Mutations in a nanobody designed against a YCII-related domain-containing protein

The target was a YCII-related domain-containing protein from Burkholderiales.

Target sequence: MEFVLAFQQPPNVYETYADLLKGQQVSLAWKQYMGALAAAGVMRAGRQLDPRNASTVRVRDGQRQGQDGPSPDAHALFGGFVVINVETQAEALHWAELNPNSSAGYTEVIPVLTIIHA

Starting nanobody, numbered sequentially rather than by an antibody scheme: EVQLVESGGGLVQAGGSLRLSCAASGSISSANMVGWYRQAPGKQRVVVASILNSGSILYSNSVKGRFTISRDNAKNTVYLQMNSLKPEDTAVYYCWLLGPGWEDYWGQGTQVTVSS

Here is the predicted structure of the unmutated complex.
Amino acid sequence: MEFVLAFQQPPNVYETYADLLKGQQVSLAWKQYMGALAAAGVMRAGRQLDPRNASTVRVRDGQRQGQDGPSPDAHALFGGFVVINVETQAEALHWAELNPNSSAGYTEVIPVLTIIHA
Amino acid sequence: EVQLVESGGGLVQAGGSLRLSCAASGSISSANMVGWYRQAPGKQRVVVASILNSGSILYSNSVKGRFTISRDNAKNTVYLQMNSLKPEDTAVYYCWLLGPGWEDYWGQGTQVTVSS
Repeated sequence: MEFVLAFQQPPNVYETYADLLKGQQVSLAWKQYMGALAAAGVMRAGRQLDPRNASTVRVRDGQRQGQDGPSPDAHALFGGFVVINVETQAEALHWAELNPNSSAGYTEVIPVLTIIHA
Repeated sequence: EVQLVESGGGLVQAGGSLRLSCAASGSISSANMVGWYRQAPGKQRVVVASILNSGSILYSNSVKGRFTISRDNAKNTVYLQMNSLKPEDTAVYYCWLLGPGWEDYWGQGTQVTVSS
């Protein structure tokens, strides 16, 4: 079964990451976390993201609306994701409990639809 | 650097029991994960049981209720008690440790063979 693990961070975490050394440590932790998934044989894909430099676009009444930054409704920033292939949701939750960035965030475990995306 | 040494494997009849041990050369108390994986001939290595730093424990569905993972932090040792063994449990069993810096360590493996 495939799951997306979506790692969400509170915006204030990124205030402490303005330090270059702390930013490098976070990127290393991401690479190492993905390496651990690969060593366990479950890794399919993954990317660390830069949500502070995101843009948001929507269409309302036929009009494109855009802004710099993440959605104004977001309570957390989307810091990265992995796609894993495991036998059970319990295995996916087991990996999701480990946080490669900080303990202040959370992880959404989202099963991948297999038929709709054909 | 951590070295992992498994022991306790062997040949056993179906319905029998074995206890695997994994001695670590360093501390396991700070590890992100300690666990047991197995690889049957011609198959990929898969999880059997795992303990996170939080104390949360995972068992694969195929071993749940039959196998028990435990650890002794004072001895830097991880155990796998395997009861009600089946021929399908035949594999090389590997100890795995994910250190606090996310460095992964594998043991050399111990063979478990369950005869019918």

All structures and binding effects were predictions from computer-modelled interfaces, and none was measured.

The first mutant carried L58E in the binder's CDR2, where Leu58 lay against target Ala90, Glu91 and His94. The mutation was predicted to be deleterious, and no reliable bound arrangement emerged. Glutamate probably gave up nonpolar packing while bringing a negative charge close to target Glu91.

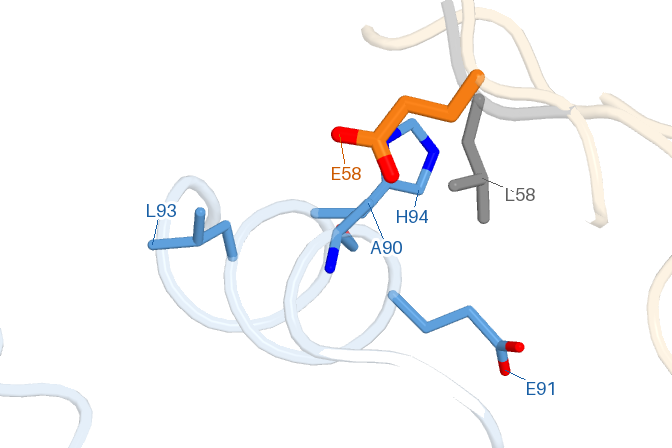
L58E overlaid on the earlier design's pose, with the old side chain in gray, the new one in orange, and target Ala90, Glu91, Leu93 and His94 in blue. Dashes in these pictures mark polar contacts in a single prediction; the text follows the consensus of the predictions, so the two can differ.

S54H replaced a CDR2 serine that hydrogen-bonded to target Glu97. This mutant was expected to be a weaker binder, and its position on the target was uncertain. Histidine can also donate a hydrogen bond, but its ring may have been too bulky here.

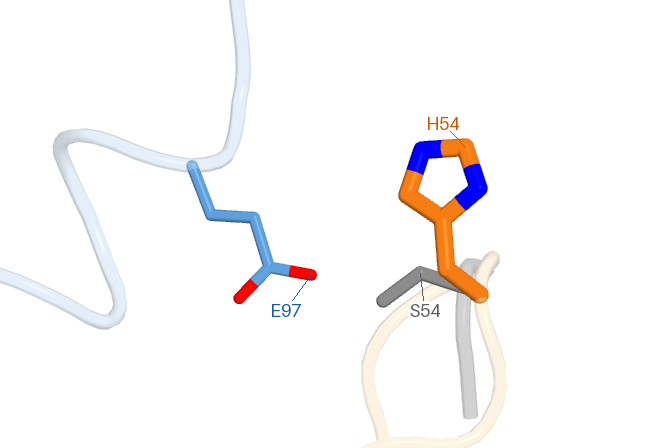
S54H overlaid on the earlier pose, beside target Glu97.

S54E exchanged the same serine, the partner of target Glu97, for an acidic residue. It was predicted to be deleterious and gave no dependable pose. The longer side chain would have replaced a hydrogen-bond donor with a charge likely to repel Glu97.

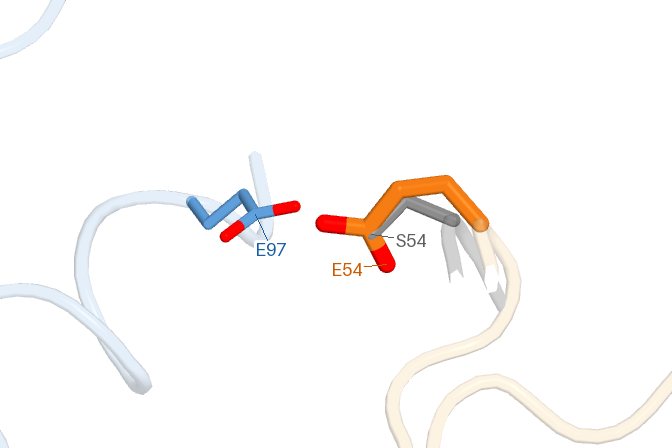
S54E and target Glu97, superimposed on the earlier pose.

M33E and L58F were made together. Binder Met33, in CDR1, rested on target Trp95 and Leu98, and binder Leu58 on target Ala90, Glu91 and His94. Weaker binding was expected, with no well-defined complex. A charge on the hydrophobic patch or crowding by phenylalanine could each have been responsible.

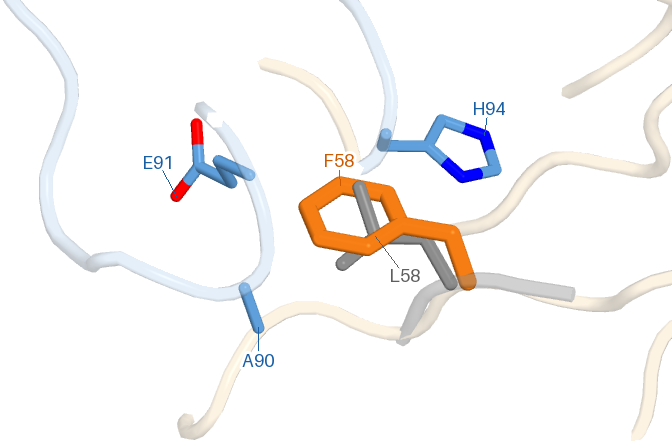
L58F placed on the earlier pose, near target Ala90, Glu91 and His94.

Another mutant combined I57R and L58I. Binder Ile57 only grazed target His94, whereas Leu58 packed against that residue, Ala90 and Glu91. The pair was predicted to be deleterious and could not be placed with confidence. Isoleucine branches closer to the backbone than leucine and may have fitted less well, although the arginine could equally have been the cause. The starting sequence remained the working design.

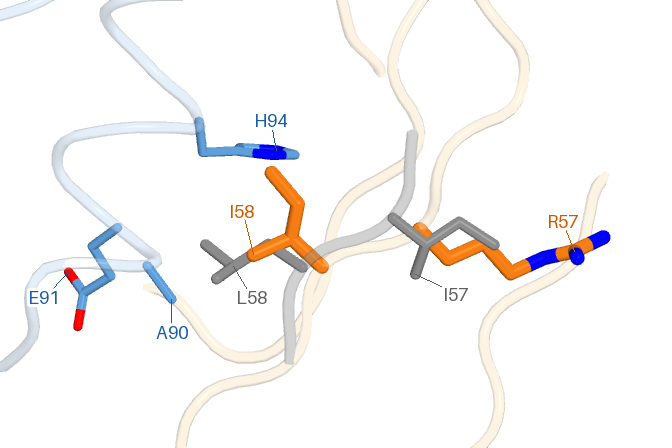
L58I and I57R overlaid on the earlier pose, with target Ala90, Glu91 and His94.

N32L and W102Y altered CDR1 and CDR3. Binder Asn32 had marginal contact with target Leu98, while Trp102 packed against target Gln32, Tyr33, Leu98 and Pro100. The mutant was expected to be a stronger binder and became the working design. Binder Leu32 stayed peripheral, but Tyr102 lay against target Gln32, Tyr33 and Ala36 and hydrogen-bonded to the backbone of target Leu98. That bond plausibly outweighed the loss of hydrogen bonds from binder Ser56 to target Glu97 and from the binder Gly101 backbone to target Gln32, though neither mutation was tested alone.

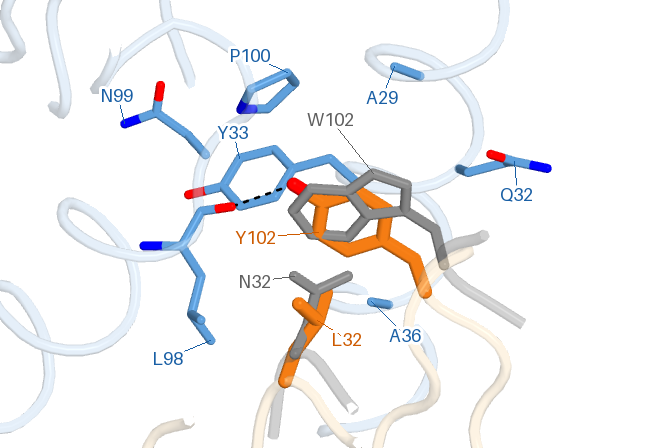
W102Y and N32L, with target residues including Gln32, Tyr33, Ala36, Leu98 and Pro100.

Y102F removed the hydroxyl from binder Tyr102, the residue bonded to the backbone of target Leu98. The mutation was predicted to be strongly deleterious, and no credible pose remained. Because the ring was preserved, the result suggested that the hydrogen bond was central and that aromatic packing alone was insufficient.

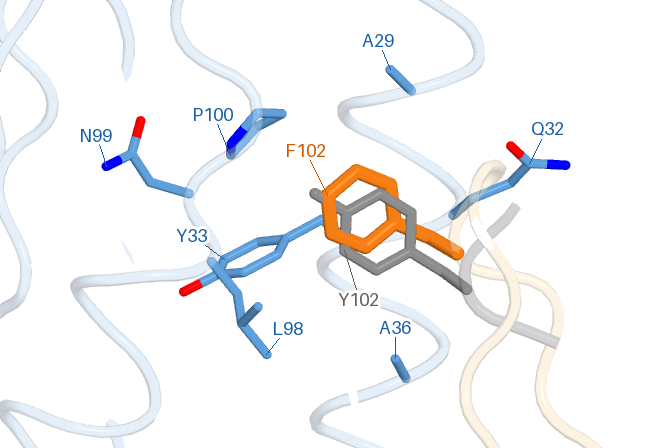
Y102F among target Gln32, Tyr33, Ala36, Leu98 and Pro100.

L32Y was paired with E103D. Binder Leu32 brushed target Leu98, and Glu103 in CDR3 had no consistent contact. The mutant was expected to be a much weaker binder, and its docking was unresolved. The sparse contacts of the original residues did not explain so large an effect.

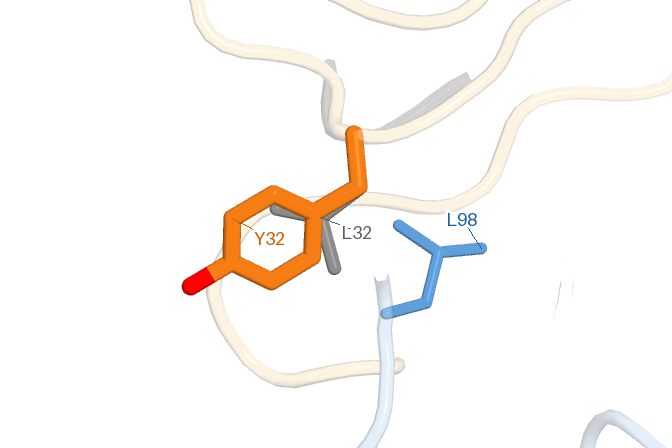
L32Y next to target Leu98.

L52I and G101N came next. Binder Leu52, in CDR2, packed against target His94, Glu97 and Leu98, and Gly101 lightly touched target Gln32. The combination was predicted to be beneficial and was carried forward as the working design. Both new residues kept the contacts of their predecessors, but others shifted. Binder Ser56 now packed against target His94 and hydrogen-bonded to it, while Ser50 lost its bond and Leu58 its packing there. Binder Leu98 also reached target Trp95. A subtle reseating of the loops may have helped, but it could not be assigned to either mutation.

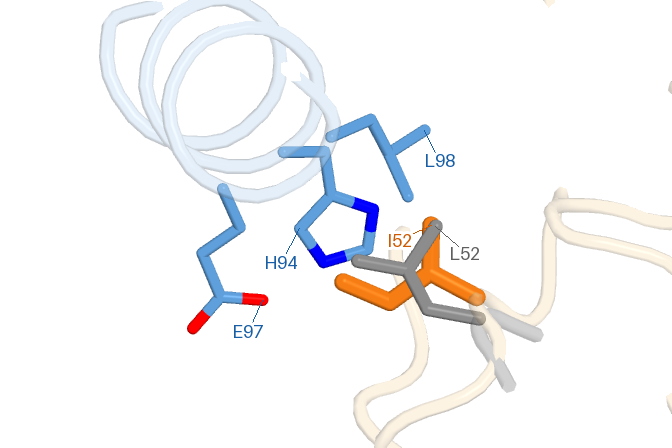
L52I against target His94, Glu97 and Leu98.

I57T and D104A changed binder Ile57, at the fringe of target His94, and Asp104, a CDR3 residue resting on target Ala39. Together they were predicted to be neutral, and the working design was kept. Thr57 and Ala104 made only faint contact with those same residues, suggesting that neither original side chain had contributed much.

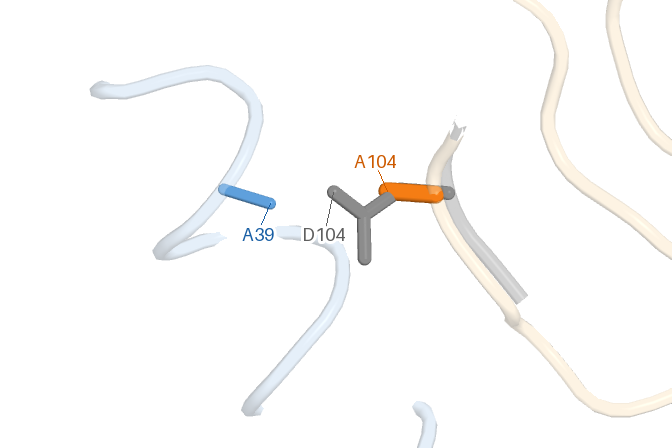
D104A near target Ala39.

A further mutant combined I52L with Y102F. Binder Ile52 sat on target His94, Glu97 and Leu98, and Tyr102 packed against target Gln32, Tyr33, Ala36 and Pro100 while bonding to the Leu98 backbone. A much weaker binder was expected, and no trustworthy pose was obtained. This echoed Y102F alone, so the missing hydroxyl was the likelier cause, although the return to leucine may have added to it.

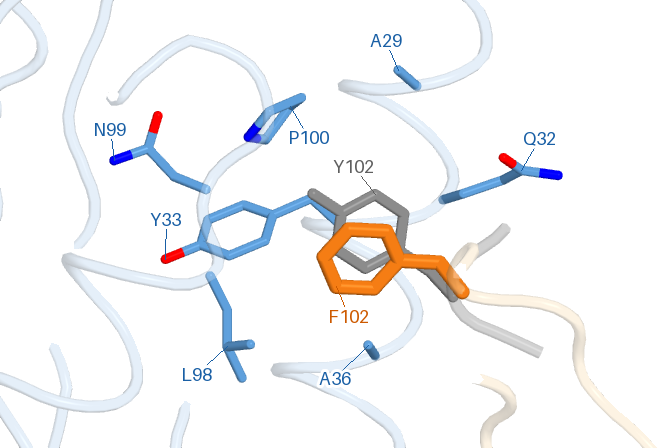
Y102F with target Gln32, Tyr33, Ala36, Leu98 and Pro100.

L98F and D104G both fell in CDR3, where binder Leu98 contacted target Ala36 and Trp95 and Asp104 contacted target Ala39. They were predicted to be highly deleterious. Phe98 touched target Tyr33, Ala36 and Leu98 but not Trp95, and Gly104 made no lasting contact. Binder Tyr102 traded target Ala36 for Ala29, and Leu58 replaced Ser56 in packing on target His94. The larger ring may have displaced the loop, or glycine may have made it too flexible.

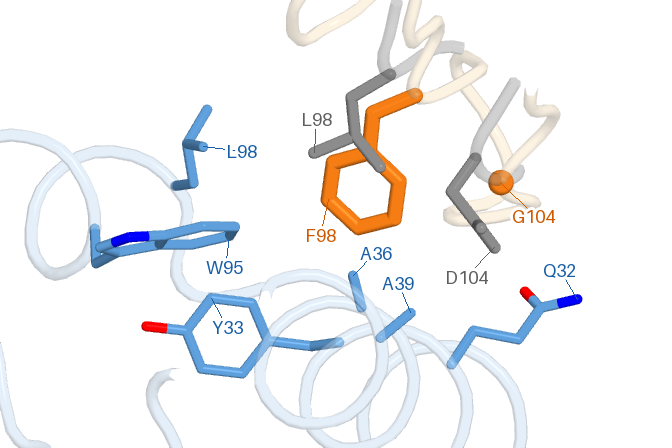
L98F and D104G, with target Tyr33, Ala36, Ala39, Trp95 and Leu98.

D104Y alone substituted an aromatic ring for the binder aspartate on target Ala39. The mutant was expected to be a stronger binder and was adopted as the working design. Tyr104 packed against Ala39, and binder Trp96 gained contact with it too, although Tyr102 no longer touched target Ala36. A broad ring probably covered this small nonpolar residue better than a carboxylate had.

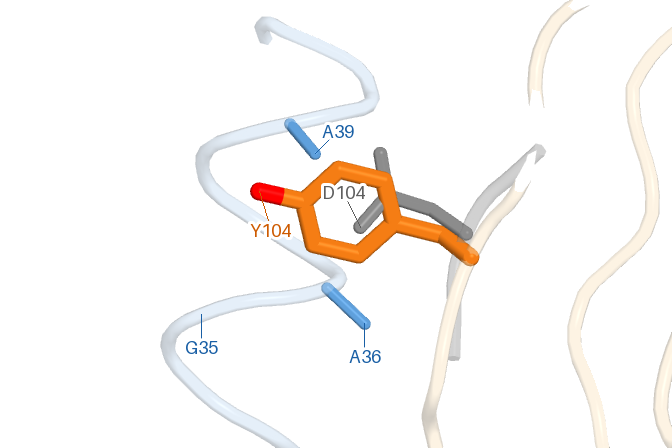
D104Y beside target Gly35, Ala36 and Ala39.

S54F and S56L replaced the CDR2 serines hydrogen-bonded to target Glu97 and His94, respectively. The double mutation was predicted to be severely deleterious, leaving no reliable pose. Neither new side chain could form those bonds, and both probably added unwelcome bulk against a polar surface.

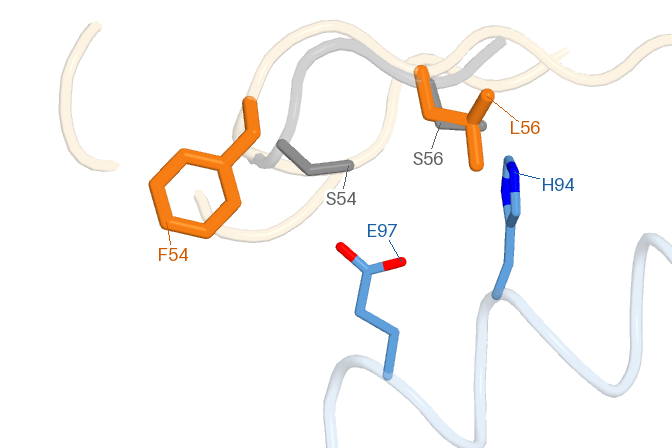
S56L and S54F overlaid on the earlier pose, with target His94 and Glu97.

I52P put proline in place of the binder isoleucine spanning target His94, Glu97 and Leu98. This mutant was expected to be a far weaker binder. Pro52 reached only His94, and binder Ser54 and Ser56 both lost their hydrogen bonds, despite added packing of Tyr104 on target Gly35 and Ala36. Proline's short, constrained ring probably both reduced coverage and distorted CDR2.

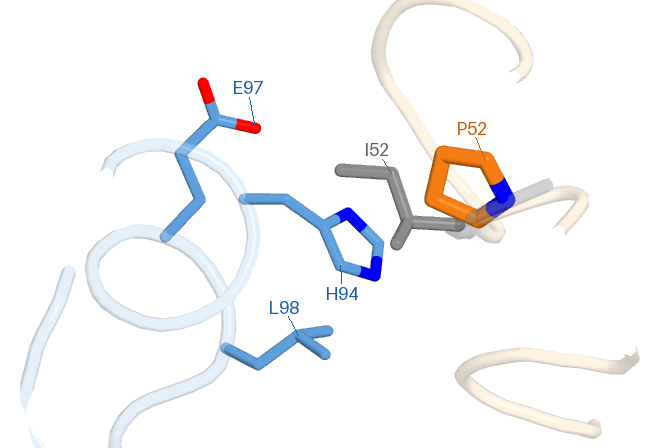
I52P with target His94, Glu97 and Leu98.

W96L accompanied Y102H. Binder Trp96 covered target Ala39 and Ala40, while Tyr102 packed against target Gln32, Tyr33 and Pro100 and bonded to the Leu98 backbone. The predicted effect was strongly deleterious. His102 preserved these interactions, but Leu96 made no steady contact, and binder Leu98 lost target Trp95 as Tyr104 picked up target Gly35. Loss of the large tryptophan surface seemed the more probable cause, though histidine was not tested separately.

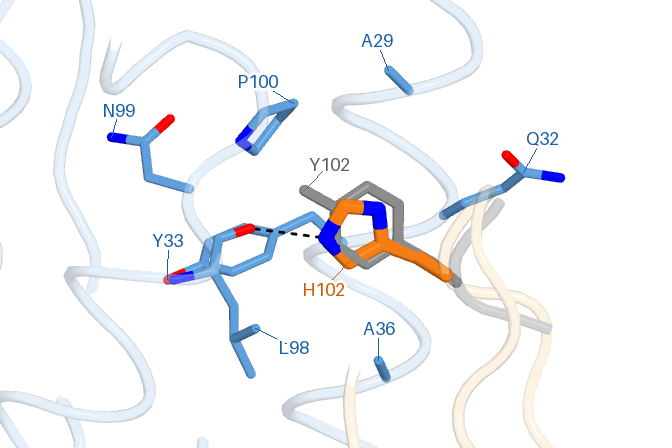
Y102H among target Gln32, Tyr33, Leu98 and Pro100.

I52T and S54N changed the binder isoleucine lying on target His94, Glu97 and Leu98 and the serine bonded to Glu97. The mutant was expected to be a weaker binder. Thr52 kept the packing, and Thr52, Asn54 and Ser56 all hydrogen-bonded to Glu97. Binder Ser50 and Leu58 took over from Ser56 at target His94, and binder Leu98 lost target Ala36. The added hydrogen bonding may not have repaid a less hydrophobic residue at position 52 or a larger one at 54.

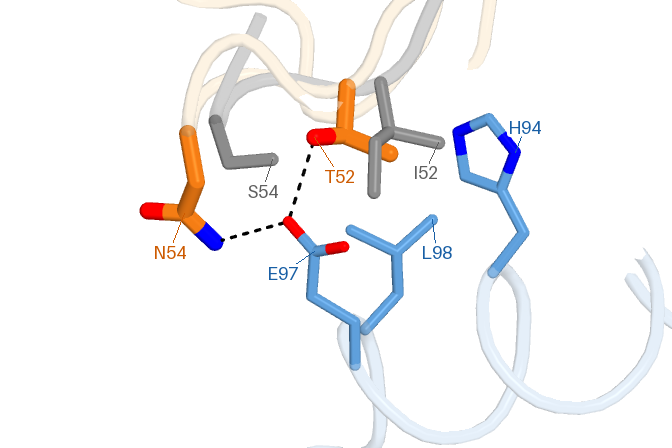
I52T and S54N near target His94, Glu97 and Leu98.

Y102R and Y104L replaced two CDR3 tyrosines, the former held by target Gln32, Tyr33, Pro100 and the Leu98 backbone, the latter resting on target Ala39. The pair was predicted to be very deleterious, and the binding mode became uncertain. Flexible, charged arginine probably could not reproduce the fit of Tyr102, and leucine may have covered Ala39 less well.

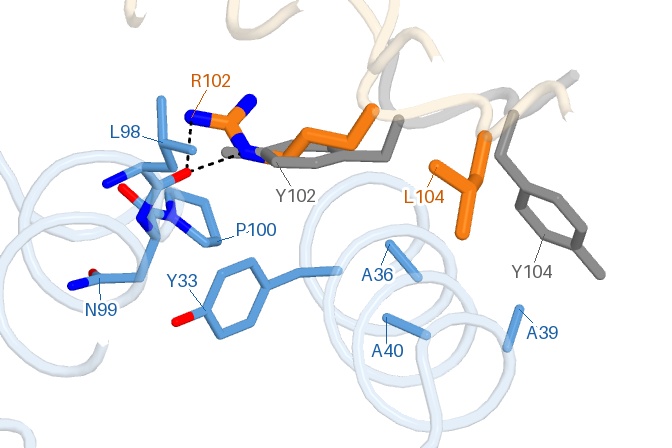
Y102R and Y104L, with target Tyr33, Ala36, Ala39, Leu98 and Pro100.

Y104A trimmed the binder tyrosine on target Ala39 to a methyl group. The mutation was predicted to be deleterious. Ala104 scarcely reached Ala39, and binder Trp96 lost that contact while gaining target Trp95. Tyr102 regained target Ala36. This largely reversed the changes seen with D104Y, supporting the inference that the ring's size mattered.

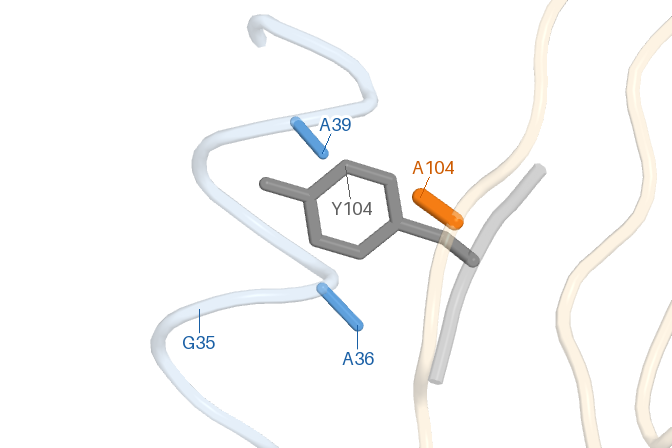
Y104A beside target Gly35, Ala36 and Ala39.

The best design overall was therefore the D104Y mutant, which also carried N32L, L52I, G101N and W102Y. It was expected to be a much stronger binder than the starting nanobody, although its interface was modelled with only moderate confidence. Outside the loops, framework Asn61 packed against target Glu87 and formed a backbone hydrogen bond with it.

Final sequence: EVQLVESGGGLVQAGGSLRLSCAASGSISSALMVGWYRQAPGKQRVVVASIINSGSILYSNSVKGRFTISRDNAKNTVYLQMNSLKPEDTAVYYCWLLGPNYEYYWGQGTQVTVSS

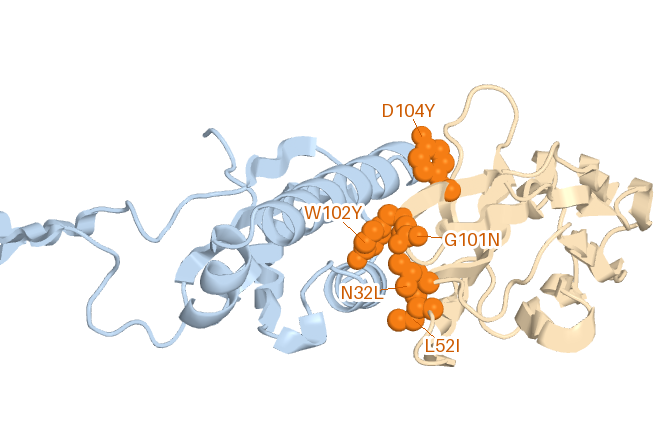
The whole final complex, with the target in pale blue, the binder in pale orange and side chains differing from the start as orange spheres.

Taken together, the predictions favored a binder that covered a largely helical target surface with nonpolar side chains and a few well-placed hydrogen bonds. The clearest preference was at binder position 102, for a ring that packed against target Gln32, Tyr33 and Pro100 and could also bond to the backbone of target Leu98, as tyrosine did. Large aromatics at binder positions 96 and 104 suited target Ala39 and Ala40, while binder Met33 and Leu98 supplied hydrophobic contact around target Trp95. In CDR2, the favored pattern was isoleucine at 52 across target His94, Glu97 and Leu98, small hydroxyl-bearing residues at 54 and 56 for Glu97 and His94, and leucine at 58 against Ala90 and Glu91. The predictions argued against acidic residues facing target Glu91 or Glu97, bulk in place of the serines, proline at 52, smaller residues on the alanine patch and, most clearly, removal of the binder's Tyr102 hydroxyl.